# Mutating a minibinder against a HAD family phosphatase

Target, a HAD family phosphatase from Armatimonadota: MHYRLAAIDLDETILAFDGSISERNRVAVLSLQEAGILPVIASGRMHEATVRFADLLNLPGPIISYNGAMIRTRADGALWHHRPIPSYPAARIVEYCETRGLHLNYYLEDHLYVHEPGRWAEFYVRHTGSPIEPIGDLRQLDGRAPTKLILIDEPDRIIGYQGELDPVFSQDLYITRTNPEYLEFMHPHANKGTALAILAARLGIDRSEVLAFGDGANDLPMLQWAGLSIAMGNGRQEVRDVASVVAPPFDRDGFAVAVEGILADGSSGPDRVWLDEGRIG

Starting minibinder: MKFDPNLTVDEFFKLLLRFFIKLRKSKDKLSPEEFRAKKKAFQADLREFVKNYGLPDESLSRFKDP

Predicted starting complex, target first:
């Protein structure tokens, strides 16, 4: 059992709904570091919004942000990986949204632009705390290469938009739902799985030595890729079906429970009491 | 299989998780027959876990087939 890297989703994995982290989860992250396992946040949030949680957890390593479109170090701020959406597909998604009056988050140079501070902008800010800049018609940004786009609407409408856009853009973009209300657009080769693979390769860490923890659809690529993957008990069925193990829900410290179980090998105590009947040497 | 009734559901889960990890690592070290026997023992422990804590049958799939 030689894990060297742990990719950890934030929302509904290690964070409560109010953005807090339980003491048990904080201790679990520390225990990973003490065991020589580098913990790395893997989040859909913009980089600056993710740095706060890395600071709170005293994490020295790089951060995977924008659902895998960016890997940036903490020590010197070096950009180890960046996969922005090419300008042409980005302009087409902007056109789709602007002509239909739809809300689009446009992430450029770690800054969030929106058309107007409407209900979906307010909804997003309430859940993330991310600052927004209303600039009117987003087509004024055509020609730029945003790191990420998010179409936000009612869940039943998001399903419909995905059905329309997947056939058109399946080779130009990676499209995924991160919440019922969010349809995310990223570089076609960017996701948490490819980012985790890039990070592991850069660090000389084999896939079999990598842990991943998550709960959402955007975590599927990293949970499928990692050597041992843990879904939170609150995760969707498709997420739980992919993971190696389903831990308790995040609101019962499922992250910490899983970490404690993973690290218990080598701890003192009667860990063989129940399992002795089928023992291996 | 000896059950310890003093274990909490989380403590039992952690024991299962450790067994699961050891079982996955053992696949290349054991004959197919030995591995099947260890896998069968794990499945029995998992069934006891679900039974002893009154968990729904869906809990039997909390550990992917190693």
């Amino acid at each position: 059992m030689h894990y060297r890297l742990a990719a950890i989703d934030l929302d509904e994995t290690i964070l409560a709904f109010d953005g807090s982290i339980s003491e048990r989860n904080r201790v679990a992250v520390l225990s990973l570091q003490e065991a020589g396992i580098l913990p790395v946040i893997a989040s859909g949030r913009m980089h600056e919004a993710t740095v706060r949680f890395a600071d709170l957890l005293n994490l020295p390593g790089p951060i995977i942000s924008y659902n895998g479109a960016m890997i940036r170090t903490r020590a010197d701020g070096a950009l180890w990986h960046h996969r922005p959406i090419p300008s042409y597909p980005a302009a087409r998604i902007v056109e789709y949204c602007e002509t239909r009056g739809l809300h689009l988050n446009y992430y450029l140079e770690d800054h969030l632009y929106v058309h107007e501070p409407g209900r979906w902008a307010e909804f997003y800010v309430r859940h993330t705390g991310s600052p927004i800049e209303p600039i009117g018609d987003l087509r004024q940004l055509d020609g730029r290469a945003p790191t990420k786009l998010i179409l936000i609407d009612e869940p039943d409408r998001i399903i419909g938009y995905q059905g329309e856009l997947d056939p058109v853009f399946s080779q130009d973009l990676y499209i995924t739902r991160t919440n019922p209300e969010y349809l995310e657009f990223m570089h076609p080769h960017a996701n948490k799985g490819t980012a985790l693979a890039i990070l592991a390769a850069r660090l000389g860490i084999d896939r079999s030595e990598v842990l991943a923890f998550g709960d959402g659809a955007n975590d599927l690529p990293m949970l499928q890729w990692a050597g041992l993957s843990i879904a939170m008990g609150n995760g969707r069925q498709e997420v739980r079906d992919v993971a190696s193990v389903v831990a308790p829900p995040f609101d019962r410290d499922g992250f910490a429970v899983a970490v404690e179980g993973i690290l218990a090998d080598g701890s003192s105590g009667p860990d063989r009491v129940w399992l002795d009947e089928g023992r291996i040497g | 299989m000896k059950f310890d009734p003093n274990l909490t559901v989380d403590e039992f889960f952690k024991l299962l998780l450790r067994f699961f990890i050891k079982l996955r690592k053992s696949k290349d070290k054991l004959s197919p027959e030995e591995f099947r026997a260890k896998k069968k023992a794990f499945q029995a422990d998992l069934r006891e876990f679900v039974k002893n804590y009154g968990l729904p049958d869906e809990s039997l799939s909390r550990f992917k087939d190693p």

The site is a largely nonpolar patch spanning the target's Leu228, the strand from Val245 to Ala247, and the helix from Val257 to Ile262. The binder's first helix lies across it, and a late loop runs alongside the strand. All structures and effects here are computed by a prediction model, not measured. Each trial mutates the best design so far, called the template.

## Trial 1

Binder Arg18, in the first helix, rests on target Ala264. What does lysine in place of Arg18 do?

Prediction: Affinity is expected to fall sharply. Lysine only grazes target Ala264 and Asp265, suggesting that positive charge alone cannot replace arginine's reach and flat tip.

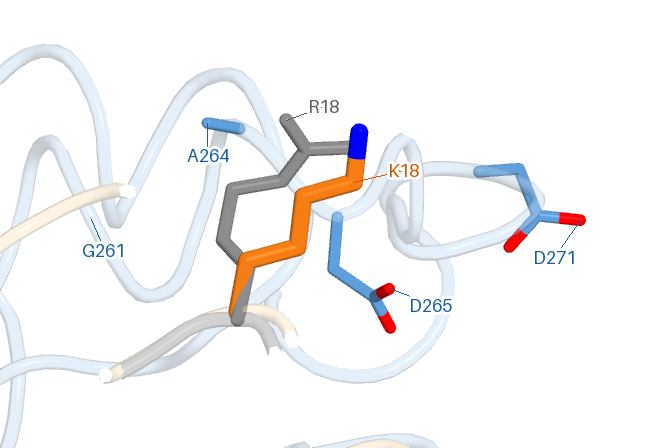
Lysine in place of Arg18 near target Ala264 and Asp265, with the old side chain gray, the new orange and target residues blue. Each close-up shows one of several predicted models, with close polar atoms joined by dashes; the description keeps to bonds found in a majority of the models.

## Trial 2

Binder Phe20 lies against target Ser244 and Val245. How does leucine in place of Phe20 fare?

Prediction: It badly underperforms in silico. No reliable binding pose emerges, perhaps because leucine covers less of the strand than an aromatic ring.

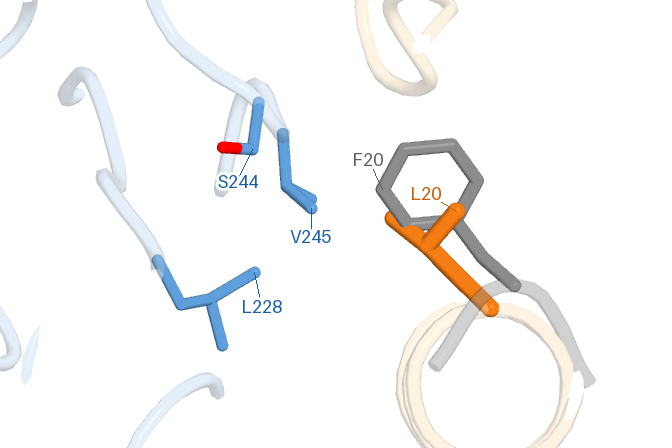
Leucine in place of Phe20, with target Ser244 and Val245.

## Trial 3

Binder Lys14 contacts target Val257 and Gly261 and forms a salt bridge with Glu260, close to the target's like-charged Arg24. What follows from tyrosine in place of Lys14?

Prediction: This mutation is expected to reduce affinity greatly. The binder's placement becomes uncertain; a rigid ring may be too bulky against the target helix.

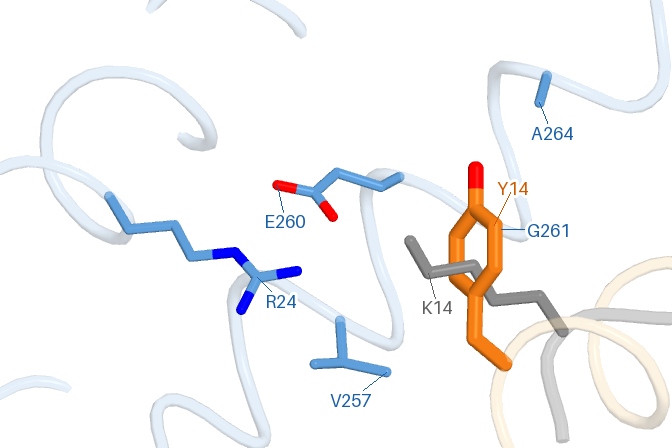
Tyrosine in place of Lys14, with target Arg24, Val257 and Glu260.

## Trial 4

Binder Ile21 meets target Leu228 and Ile262. What about tyrosine in place of Ile21?

Prediction: The variant underperforms by a wide margin in silico. Its pose is unreliable, plausibly because a large ring with a hydroxyl fits this nonpolar spot poorly.

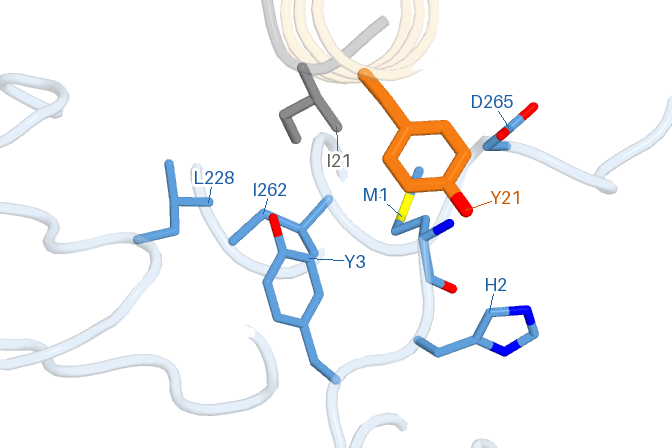
Tyrosine in place of Ile21, laid onto the template's pose near target Leu228 and Ile262.

## Trial 5

Binder Leu17 sits against target Val245, Ala258 and Gly261. What does lysine in place of Leu17 do?

Prediction: A large loss of affinity is expected. The model finds no convincing pose, probably because burying a charge among nonpolar residues is costly.

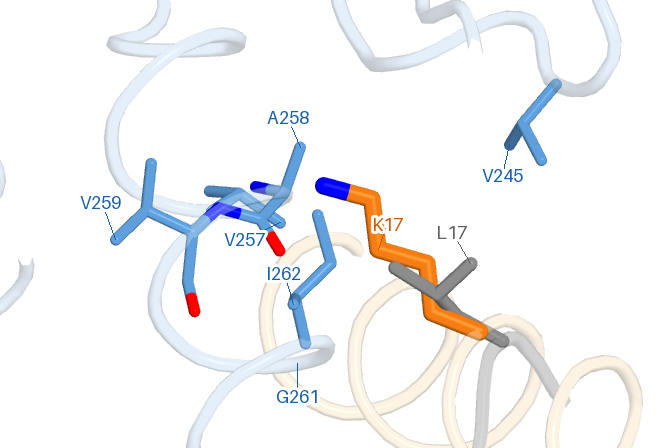
Lysine in place of Leu17, laid onto the template's pose near target Val245, Ala258 and Gly261.

## Trial 6

Back at the binder's contact with target Ala264, how does tryptophan in place of Arg18 fare?

Prediction: It underperforms severely in silico. No dependable pose results. Together with the lysine variant, this suggests that the position needs arginine's particular shape and hydrogen-bonding ability.

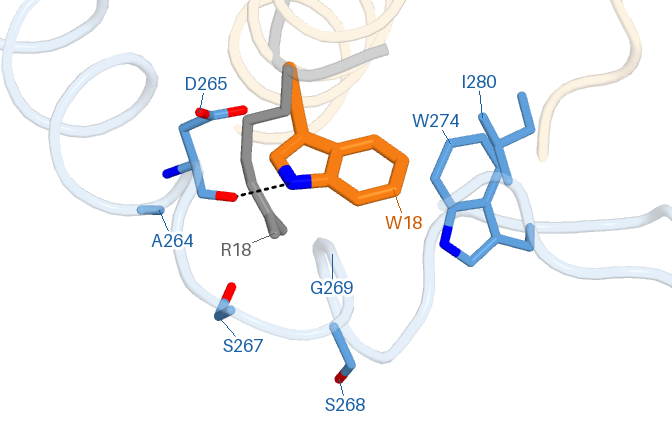
Tryptophan in place of Arg18, with target Ala264, Asp265 and Trp274.

## Trial 7

Binder Ile21 again faces target Leu228 and Ile262. What follows from leucine in place of Ile21?

Prediction: The mutation is expected to reduce affinity. Leucine keeps both partners, and binder Phe12 and Leu15 reach target Val273, but binder Phe20 loses target Ser244 and binder Lys25 loses target Met1. Isoleucine's branching may seat the helix better.

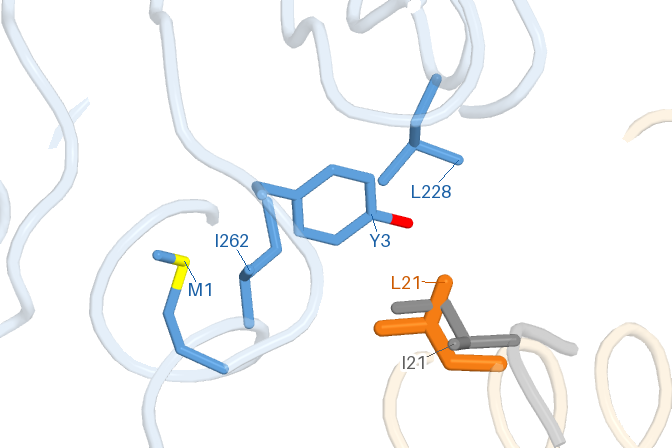
Leucine in place of Ile21, with target Leu228 and Ile262.

## Trial 8

Binder Lys2, in the opening loop, only brushes target Val273, Trp274 and Glu277. What about glycine in place of Lys2?

Prediction: Expected affinity is essentially unchanged, and the template stays. Glycine still grazes Val273. Binder Asp45 gains a salt bridge with target Arg279, while binder Met1 leaves target Trp274. The lysine apparently contributes little.

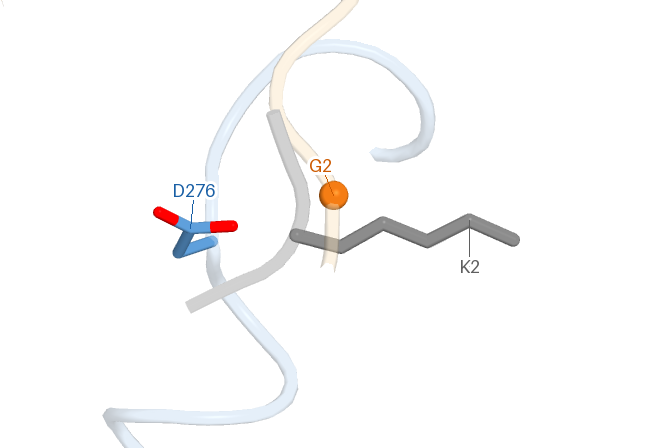
Glycine in place of Lys2, with target Asp276.

## Trial 9

Binder Arg24 touches target Leu228 and hydrogen-bonds to Ser244 and the Gly227 backbone. What does leucine in place of Arg24 do?

Prediction: It underperforms in silico. Leucine scarcely reaches Leu228 and cannot make either hydrogen bond, which likely explains the loss.

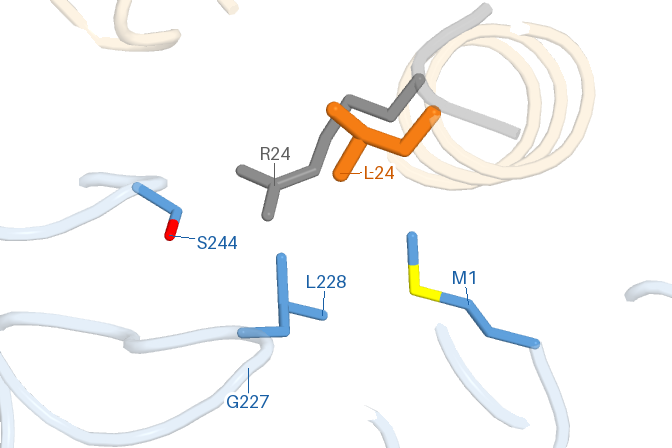
Leucine in place of Arg24, with target Gly227, Leu228 and Ser244.

## Trial 10

Binder Lys25, late in the first helix, leans on target Met1. How does alanine in place of Lys25 fare?

Prediction: The mutation is expected to enhance affinity and enters the template. Alanine hardly touches Met1, so contacts do not explain the gain; its strong helix-forming tendency may help.

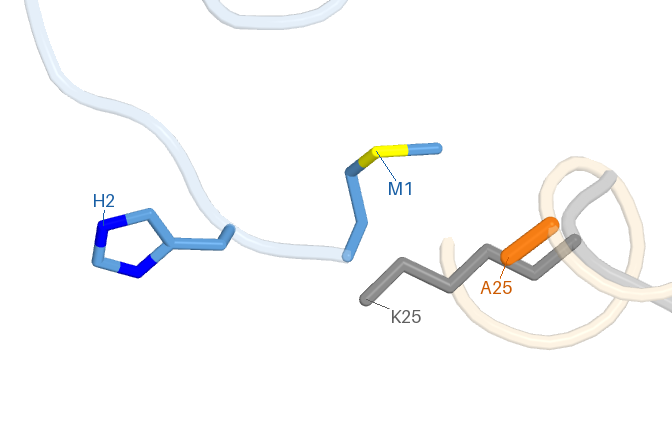
Alanine in place of Lys25, with target Met1 and His2.

## Trial 11

In this template, binder Leu23 contacts target Ile280. What follows from phenylalanine in place of Leu23?

Prediction: Much weaker affinity is expected. The ring keeps no consistent target contact, although binder Arg18 and Arg62 gain hydrogen bonds to the target backbone and binder Asp45 meets target Arg279. Its bulk may disturb the binder's own packing.

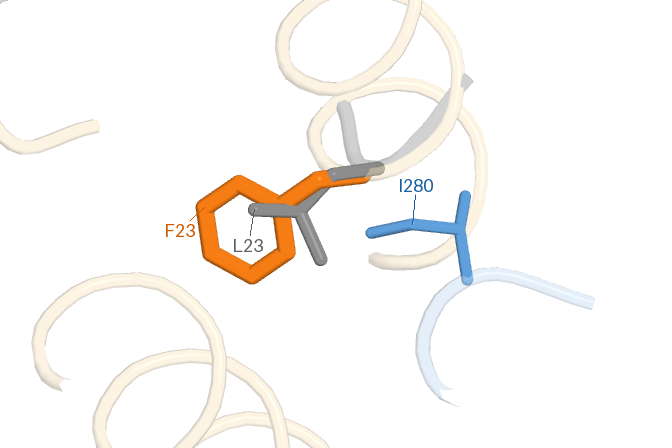
Phenylalanine in place of Leu23, with target Ile280.

## Trial 12

Binder Lys14 still pairs with target Glu260, near target Arg24. What about glutamine in place of Lys14?

Prediction: This variant outperforms in silico and becomes the template. Glutamine still contacts target Val257 and Gly261, and hydrogen-bonds to Glu260 and the Val257 backbone. Slimmer than tyrosine and uncharged, it probably fits while avoiding repulsion from target Arg24.

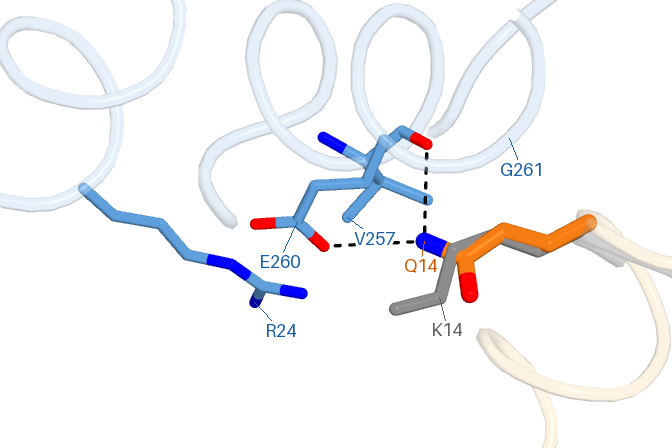
Glutamine in place of Lys14, with target Arg24, Val257 and Glu260.

## Trial 13

Binder Val9, early in the first helix, has no lasting target contact. What does glutamine in place of Val9 do?

Prediction: Performance in silico is about level, so the template stands. Glutamine merely brushes target Arg252, apparently too lightly to matter.

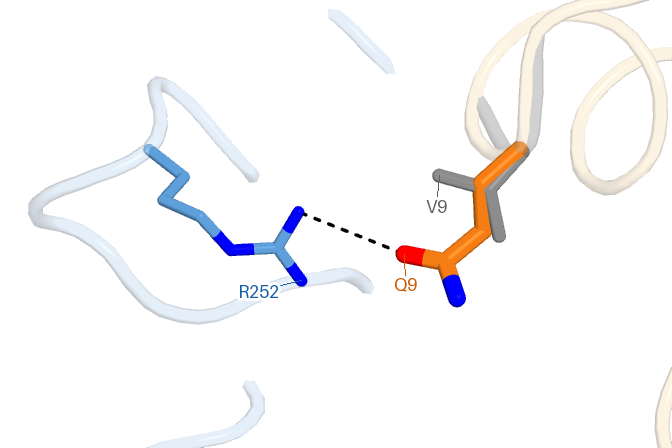
Glutamine in place of Val9, with target Arg252.

## Trial 14

Binder Leu60, in the third helix, makes no regular target contact. How does serine in place of Leu60 fare?

Prediction: Reduced affinity is expected. Serine also stays clear of the target, but the pose moves and binder Lys38 forms a salt bridge with target Asp271. Leucine may support the binder's fold.

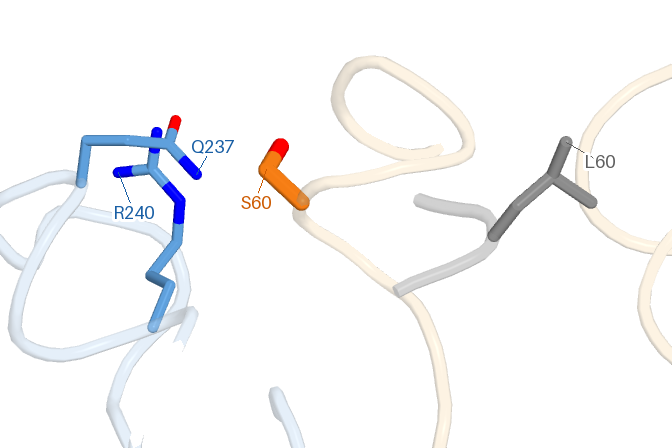
Serine in place of Leu60 near target Gln237 and Arg240, with the old binder laid onto the new pose.

## Trial 15

Binder Arg62, in the late loop, rests on target Val246 and hydrogen-bonds to its backbone. What follows from phenylalanine in place of Arg62?

Prediction: Little change in affinity is expected, and the template is kept. The packing and main-chain pairing with Val246 persist, and binder Asp10 gains a salt bridge with target Arg24. The backbone probably matters most here.

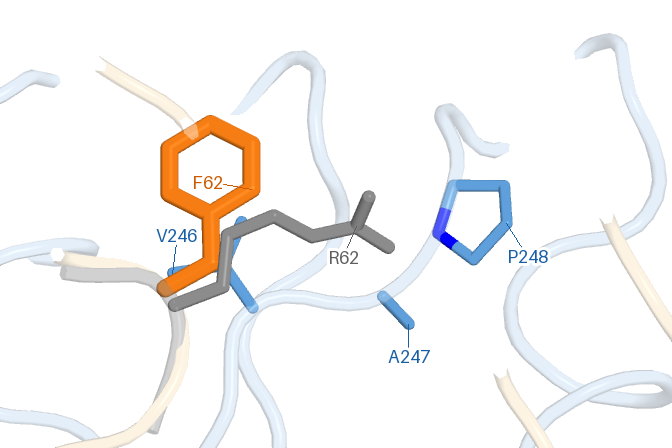
Phenylalanine in place of Arg62, with target Val246, Ala247 and Pro248.

## What the target wants

The best design carries alanine in place of Lys25 and glutamine in place of Lys14, and outperforms the start in silico with a confidently modelled interface: MKFDPNLTVDEFFQLLLRFFIKLRASKDKLSPEEFRAKKKAFQADLREFVKNYGLPDESLSRFKDP

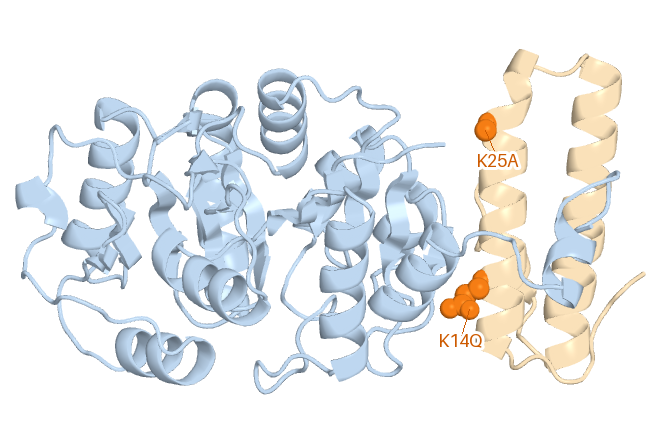
The final complex, target pale blue and binder pale orange, with the changed side chains as orange spheres.

The predictions favor a closely fitted nonpolar face on the binder: Leu17 against target Val245 and Ala258, aromatic Phe20 on the strand, and Ile21 against target Leu228 and Ile262. Binder Phe13 also covers the strand, though it is untested.

Around this face, they favor polar side chains that bond to the target's backbone: binder Gln14 to Val257, Arg18 to Ala264, and Arg24 to Gly227. Small alanine suits binder position 25. Binder residues 62 and 64 pair with target Val246 and Ser244 through the main chain, and positions 2, 9 and 62 tolerate the substitutions tried.

The predictions argue against charge at binder position 17, bulky rings at 14, 18, 21 and 23, and serine at 60. Even conservative swaps at 18, 20 and 21 are expected to cost affinity.